# Designing a minibinder for a bacterial DUF937 domain-containing protein

Target sequence: MGILDELIGGGQRQKEYRDFVDRYEQGDPSQGYSDQEVLKRYGDVSHAVPPDQYAQAAIVALGKLSPEERAAFVKMLQERATARGVALPGQVAPEPKELGEVLTDLHGKPGQLRDILVSGDAQPQEQAQPSNPIIDMLASPQAKAVLAGIAAMLVKRVMQGSSRTA

Starting binder, 78 residues: SLPPGVTEEALDRLEFPLEIAIISKMYEYKNAYEAGDPKAEAIRRLIESLKRDYKRGRENRDWRLLRRVLERIKASNQ

Structure prediction before any mutation:
């Protein structure tokens, strides 16, 4: 019996996250979950790990996209960062390693990555009402796939129990 | 008992992120130990303190303690 079983609680939460990882790995990374589920799973884990672990998860997630999908993701990222006044490197390479570093840098600055990847504008003409929750949506299918992948890879690493042989 | 304005759902939502964070720190320790990094002992001591406080926070349903555990982990990642 490992210490991981004791910490995770052994059952219900582990099953929820194992199911999420399975859906990510076995299907289209942009499908199989709502935007809200991806944002929840990502939010649960993304800030709880050091930057090097985040970066490795981001590289894996980006590697699952085609070159065309990564290019679309970069275009969306640059456009939305510019619209929000968020500084990006002058050249954003679409390669998983370089793009993962950009994501990791944005992730390390409070709120920046969320501001770029989550679209409040996805609900045009929505009136701000204090009693109604604003429904968050991801800015693109590629953003959804990337955040789902980061969350899934961080969880998978933790749940496998071995850091050296993976 | 929970502080005013803190729901059971909000407390429950802290538990999994904290478990992931502690386990992630355990991997950091294992890597440092295997590399012979002198920081490994400090990481180990931090993990033991975090685990103790996490278990206490869960058992007592102490939202403030659980939040502090999370903040300590975030600070250790810098």
């Amino acid at each position: 019996m490992g210490i991981l079983d004791e910490l995770i609680g052994g059952g219900q939460r582990q099953k929820e996250y194992r199911d999420f990882v399975d859906r990510y790995e076995q299907g289209d990374p942009s499908q199989g979950y709502s935007d809200q589920e991806v944002l929840k799973r990502y939010g649960d884990v993304s800030h709880a790990v050091p930057p090097d672990q985040y970066a490795q998860a981001a590289i894996v997630a980006l590697g699952k996209l085609s070159p065309e999908e990564r290019a679309a993701f970069v275009k969306m990222l640059q456009e939305r960062a510019t619209a929000r006044g968020v500084a990006l490197p002058g050249q954003v390479a679409p390669e998983p390693k370089e793009l993962g570093e950009v994501l990791t840098d944005l992730h390390g600055k409070p709120g920046q990555l969320r501001d770029i990847l989550v679209s409040g504008d996805a609900q045009p003409q929505e009136q701000a009402q204090p009693s109604n929750p604003i429904i968050d949506m991801l800015a693109s299918p590629q953003a959804k796939a990337v955040l789902a992948g980061i969350a899934a890879m961080l969880v998978k690493r933790v749940m496998q129990g071995s850091s050296r042989t993976a | 008992s929970l502080p005013p304005g803190v729901t059971e759902e909000a407390l429950d939502r802290l538990e999994f992120p904290l478990e992931i964070a502690i386990i992630s720190k355990m991997y950091e320790y294992k890597n440092a130990y295997e590399a012979g990094d002198p920081k490994a002992e400090a990481i180990r001591r931090l993990i033991e303190s975090l685990k103790r406080d996490y278990k206490r926070g869960r058992e007592n349903r102490d939202w403030r303690l659980l939040r502090r555990v999370l903040e300590r982990i975030k600070a250790s990642n810098q």

The site on this DUF937 domain-containing protein is mostly helical. The target offers nonpolar side chains (I3, L4, L7, V155, V158), charged ones (E6, R13, K40, D44, R157) and a loop running from H47 to P50.

All structures and outcomes here come from computation, not measurement. Each candidate adds mutations to the template, the best binder so far. The first template is the starting design, which has no reliable placement on the target.

## Candidate 1: Y27->E

Binder Y27 sits in helix 1, its contacts unknown. What happens when an acid replaces its ring?

Prediction: The candidate ranks lower than the start. Neither has a dependable pose, so contacts cannot explain the difference.

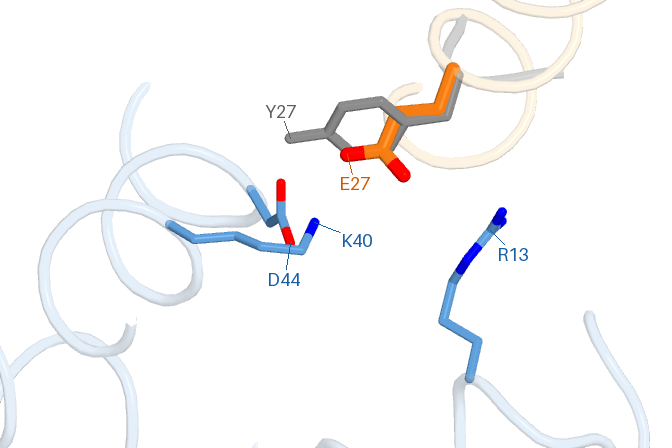
Y27->E with target R13, K40 and D44; close-ups show the old side chain in gray, the new in orange and target residues in blue. The close-ups each come from a single predicted structure, whose polar contacts are dashed; the text follows the consensus of the predictions, so the two can differ.

## Candidate 2: E19->Q

Binder E19, also in helix 1, has no assigned partner. Does removing its charge matter?

Prediction: The modelled interaction gets stronger, and this becomes the template. Q19 rests against target L7 and hydrogen-bonds to its backbone. An amide can donate a hydrogen bond where a carboxylate cannot, which may explain the gain.

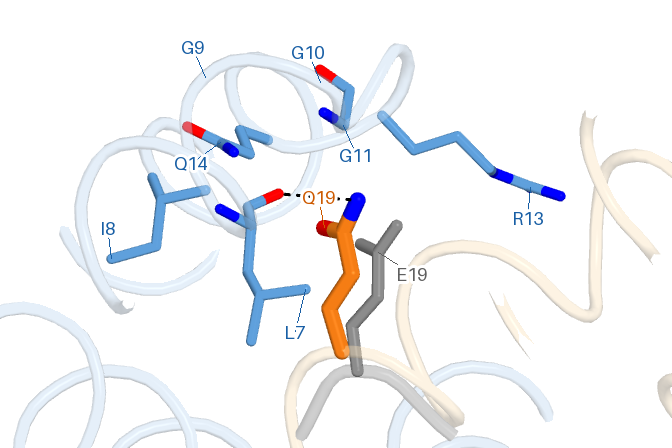
E19->Q with target L7, I8, G9 and G10.

## Candidate 3: D12->K/E15->M/Q19->M

In helix 1, D12 grazes target R13, E15 grazes target G10, and Q19 bonds to target L7. How do a lysine and two methionines fare?

Prediction: They score far below the template, with no reliable pose. Methionine cannot make the amide's hydrogen bond, and K12 may repel target R13, but these effects are not separated.

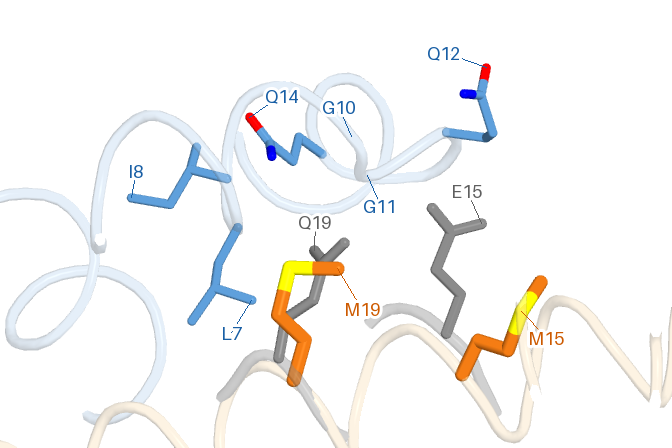
Q19->M and E15->M, overlaid beside target L7, G10 and Q14.

## Candidate 4: D12->V/E15->I/I20->H

The same two lightly engaged acids turn nonpolar, while histidine replaces helix 1's I20, which lies against target A48 and V158. Where does this rank?

Prediction: Far lower, and its placement is uncertain. A polar ring may suit that nonpolar patch poorly, though losing the acids could also contribute.

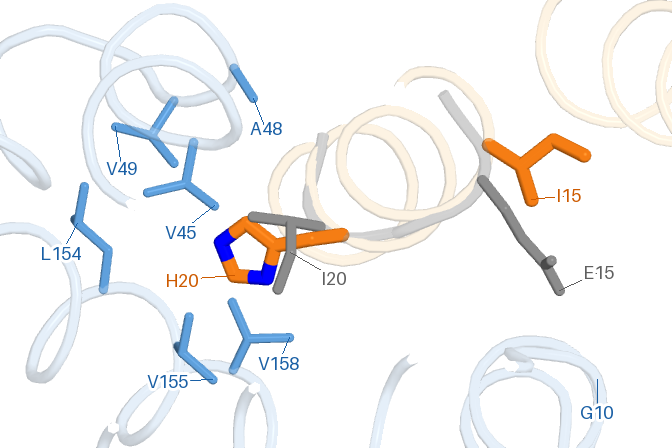
I20->H and E15->I, overlaid beside target G10, A48 and V158.

## Candidate 5: F16->Y/Q19->E

In helix 1, F16 nestles among target Q14, Y17, V155 and M159, and Q19 bonds to target L7. What if one gains a hydroxyl and the other regains its charge?

Prediction: The modelled interaction gets much weaker, and no clear pose emerges. Reversing the earlier gain at position 19 probably accounts for some of this.

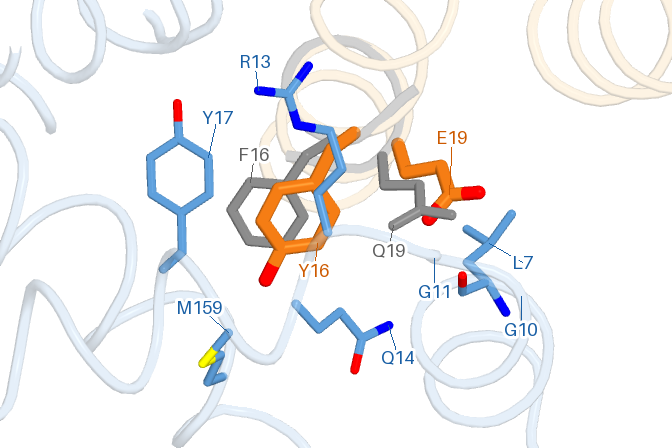
F16->Y/Q19->E, overlaid beside target L7, Q14, Y17 and M159.

## Candidate 6: F16->Y

What does the hydroxyl do alone, added to the binder ring that meets target Q14, Y17, V155 and M159?

Prediction: Tyrosine scores below phenylalanine and leaves the pose unsettled. Its hydroxyl may be costly to bury. The drop is smaller than in candidate 5, suggesting that Q19->E adds its own penalty there.

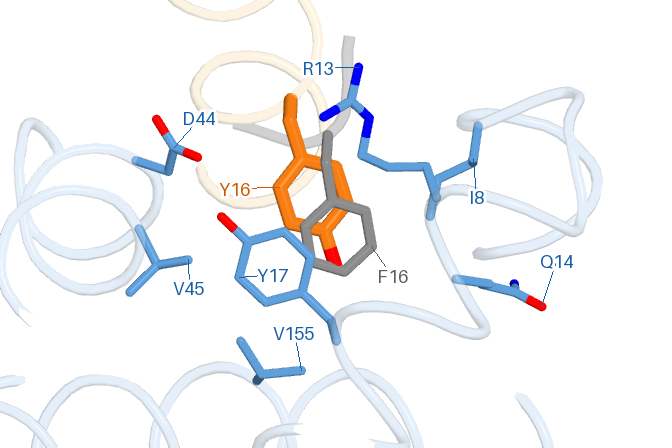
F16->Y with target Q14, Y17 and V155.

## Candidate 7: Q19->E/Y27->Q

Binder Q19 bonds to target L7, while Y27 only brushes target Q53, R157, G161 and S162. How do an acid at 19 and an amide at 27 compare?

Prediction: The pair ranks lower, without a trustworthy pose. Losing the hydrogen-bond donor at 19 is a plausible cause; the share of Q27 is unknown.

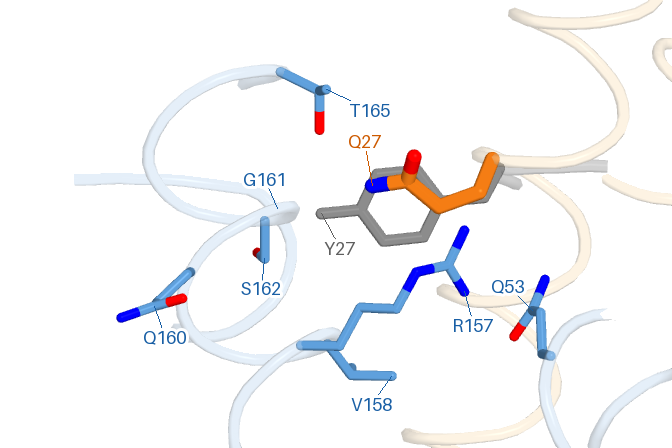
Y27->Q with target Q53, R157, G161 and S162.

## Candidate 8: Y27->W

Binder Y27 makes only glancing contact around target R157. What does a larger ring do?

Prediction: The modelled interaction gets weaker. The binder cannot be placed with confidence, so the cause is unclear, but extra aromatic surface seems to offer nothing here.

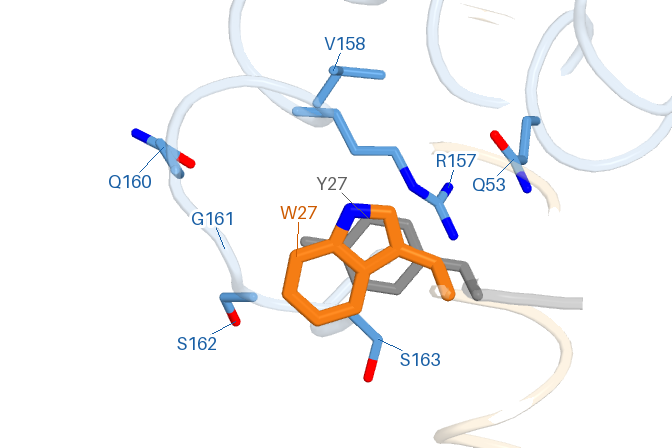
Y27->W with target Q53, R157 and V158.

## Candidate 9: R13->E/N77->R

Binder R13, in helix 1, forms a salt bridge with target D44 but presses against the like-charged target K40. N77, in helix 3, touches target V49 and P50 and hydrogen-bonds to the V49 backbone. What follows from changing both?

Prediction: This candidate scores below the template. It has no dependable pose, and this comparison alone cannot say which mutation is responsible.

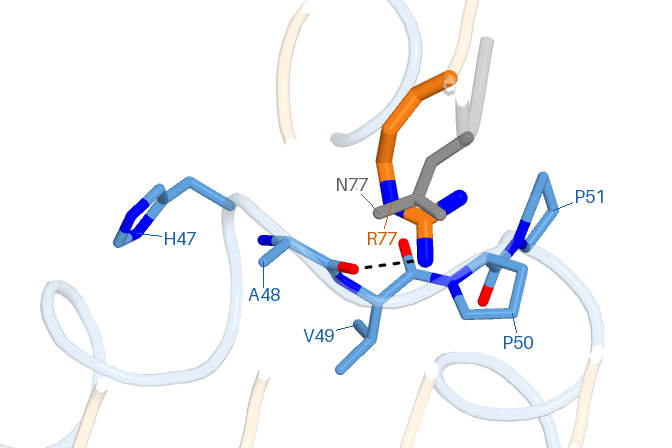
N77->R with target H47 through P51.

## Candidate 10: R13->E

Binder R13 lies beside target K40 and D44. What if its charge is reversed while N77 stays?

Prediction: The design ranks higher and becomes the template. E13 only skims target R13 and K40, so relief of repulsion from K40 is a likely reason. Elsewhere, binder E28 now meets target P50, and N77 gains a hydrogen bond to the backbone of target H47. By comparison, N77->R appears to be the liability in candidate 9.

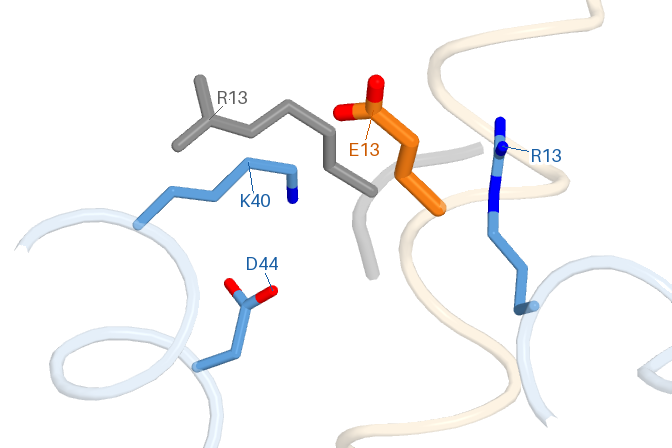
Binder R13->E with target R13, K40 and D44.

## Candidate 11: A21->Y/R58->N

A21, in helix 1, sits against target A48; R58, in helix 2, just reaches target E6 and I8. How do tyrosine and asparagine fare?

Prediction: Together they score far below the template, with no settled placement. Tyrosine may crowd a space that fits alanine, although removing a positive charge near target E6 could matter too.

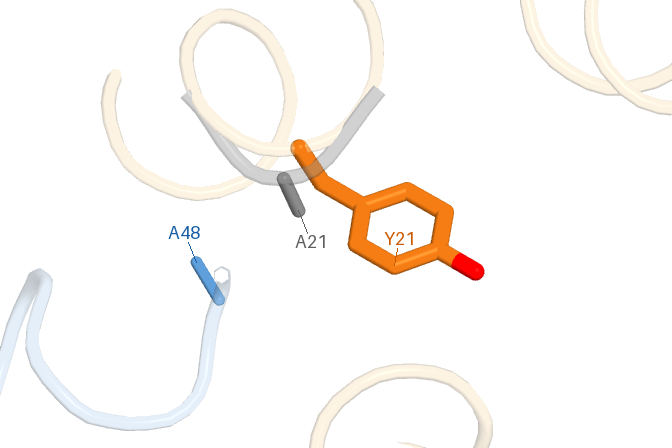
A21->Y with target A48.

## Candidate 12: I23->T

Helix 1's I23 contacts target I3, L7 and V158. What is the effect of a smaller, polar side chain?

Prediction: The modelled interaction gets much weaker, and the pose becomes uncertain. Threonine probably covers less of this hydrophobic cluster while bringing in a hydroxyl with no partner.

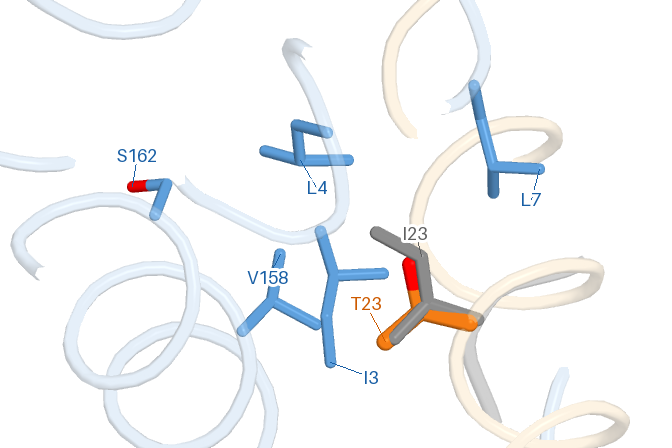
I23->T with target I3, L4, L7 and V158.

## Candidate 13: Q19->W/I20->A

Binder Q19 bonds to target L7, and I20 now leans on target V45 and V158. What if the first grows and the second shrinks?

Prediction: The candidate ranks far lower and lacks a reliable pose. Losing the amide, losing nonpolar packing, or both could be responsible.

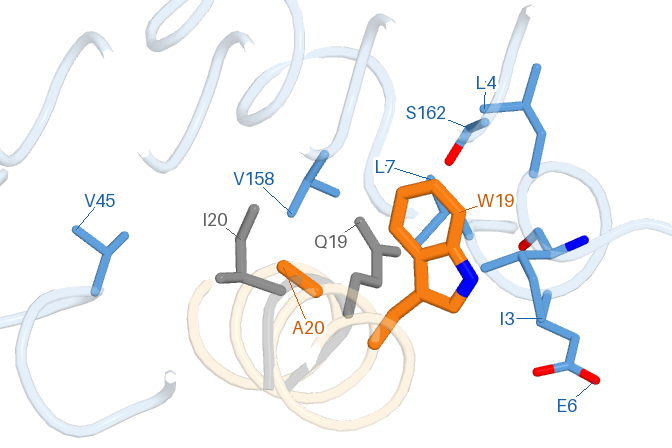
Q19->W/I20->A, overlaid beside target L7, V45 and V158.

## Candidate 14: S24->E

S24, in helix 1, touches target V49 and hydrogen-bonds to target Q53 through both side chain and backbone. How does glutamate compare?

Prediction: It scores far below serine, and no clear placement remains. A long, charged side chain probably cannot fit this close approach or reproduce the hydroxyl's bond.

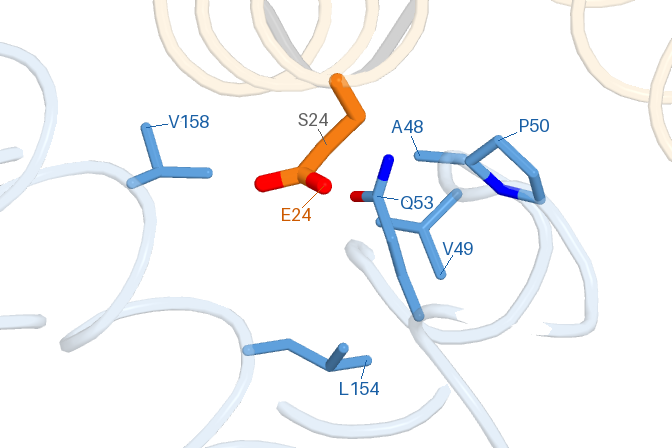
S24->E, overlaid beside target V49, P50 and Q53.

## Candidate 15: P17->I/Y27->E/I47->V

In helix 1, P17 rests on target D44 and Y27 brushes the surface around target R157. Binder I47, in helix 2, has no consistent target contact. What do these mutations do together?

Prediction: The modelled interaction gets much stronger, and all three enter the template. E27 forms a salt bridge with target R157, I17 keeps the contact with target D44, and V47 still has no steady partner. Binder F16 gains target R13 but loses V155, and binder I20 loses target V45.

The salt bridge may help, and replacing proline may steady helix 1, but neither is isolated. Since Y27->E alone ranks lower in candidate 1, any benefit from it seems to depend on the surrounding sequence.

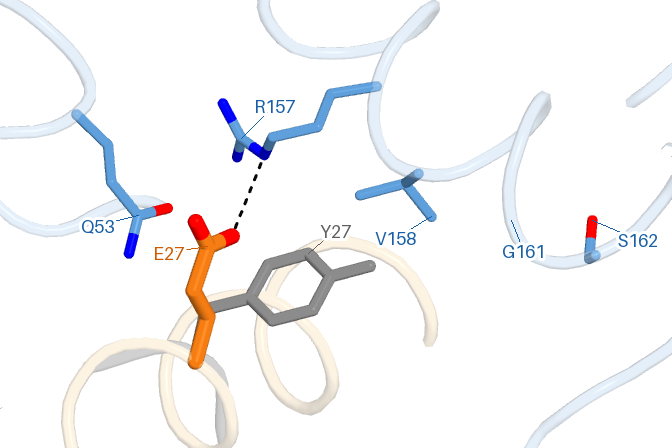
Y27->E with target Q53, R157 and V158.

## Candidate 16: Q19->E/E27->Q/N77->D

Binder Q19 now grazes target L7 and G9, E27 pairs with target R157, and N77 bonds to the backbone of target H47 and V49. What happens when amides and acids trade places?

Prediction: The design ranks far lower, with an uncertain pose. Q27 cannot form a salt bridge, and the acids cannot donate hydrogen bonds, so any of the three may contribute.

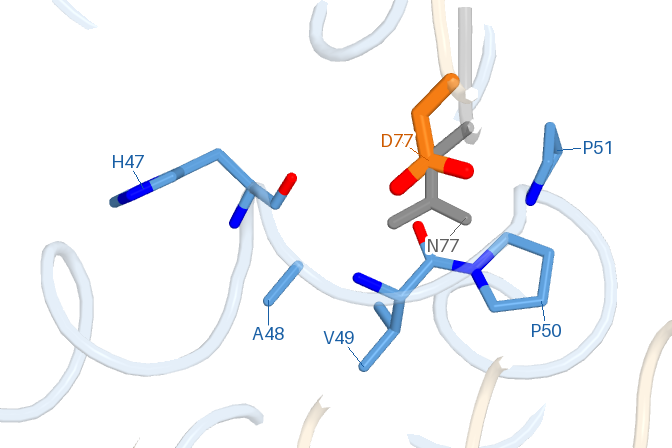
N77->D with target H47 through P51.

## Candidate 17: E27->D/I73->V

Binder E27 pairs with target R157, while I73, in helix 3, lightly touches target A48. What if each loses a carbon?

Prediction: This candidate scores above the template and replaces it. D27 keeps the salt bridge and also lies against target R157, V73 still skims target A48, and binder N77 gains a hydrogen bond to the A48 backbone. Shorter side chains may allow closer seating, though neither mutation can take sole credit.

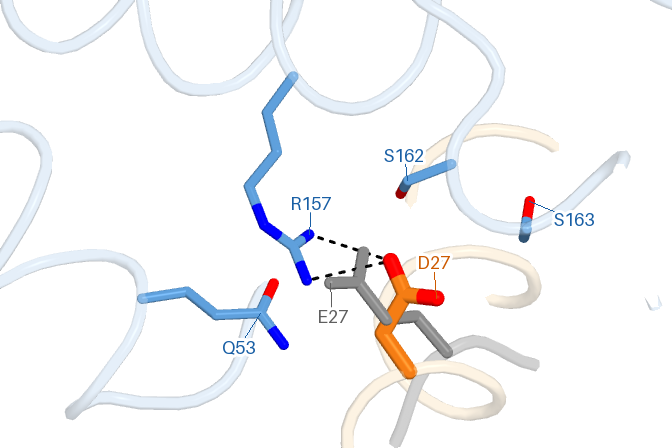
E27->D with target Q53, R157 and S162.

## The resulting design

Candidate 17 is the best overall, ranking far higher than the start with a confidently predicted interface. It carries R13->E/P17->I/E19->Q/Y27->D/I47->V/I73->V.

Final sequence: SLPPGVTEEALDELEFILQIAIISKMDEYKNAYEAGDPKAEAIRRLVESLKRDYKRGRENRDWRLLRRVLERVKASNQ

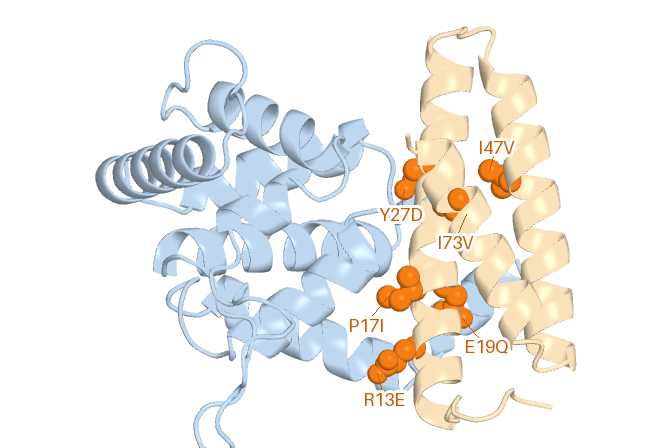
The whole final complex, with the target pale blue, the binder pale orange and side chains that differ from the start as orange spheres.

## What this target wants from a binder

The predictions favor a nonpolar face on binder helix 1: F16 against target R13, Q14 and Y17, I20 against target V155 and V158, and I23 against target L4, L7 and V158. Single mutations support F16 and I23; the evidence for I20 comes from combinations. Small residues appear to suit positions 21 and 24, with alanine by target A48 and serine bonding to target Q53.

Amides are favored at binder 19, beside target L7, and at 77, where asparagine bonds to the backbone of target H47, A48 and V49. Complementary charges surround these contacts in the final model: binder E9, E13, D27 and R58 pair with target R13, K40, R157 and E6, respectively, although E9 is never varied.

The predictions disfavor hydroxyls at binder 16 and 23, glutamate at 19 and 24, arginine at 13 and 77, and tryptophan at 27. Bulk at 21 and a small or polar residue at 20 are probably also best avoided.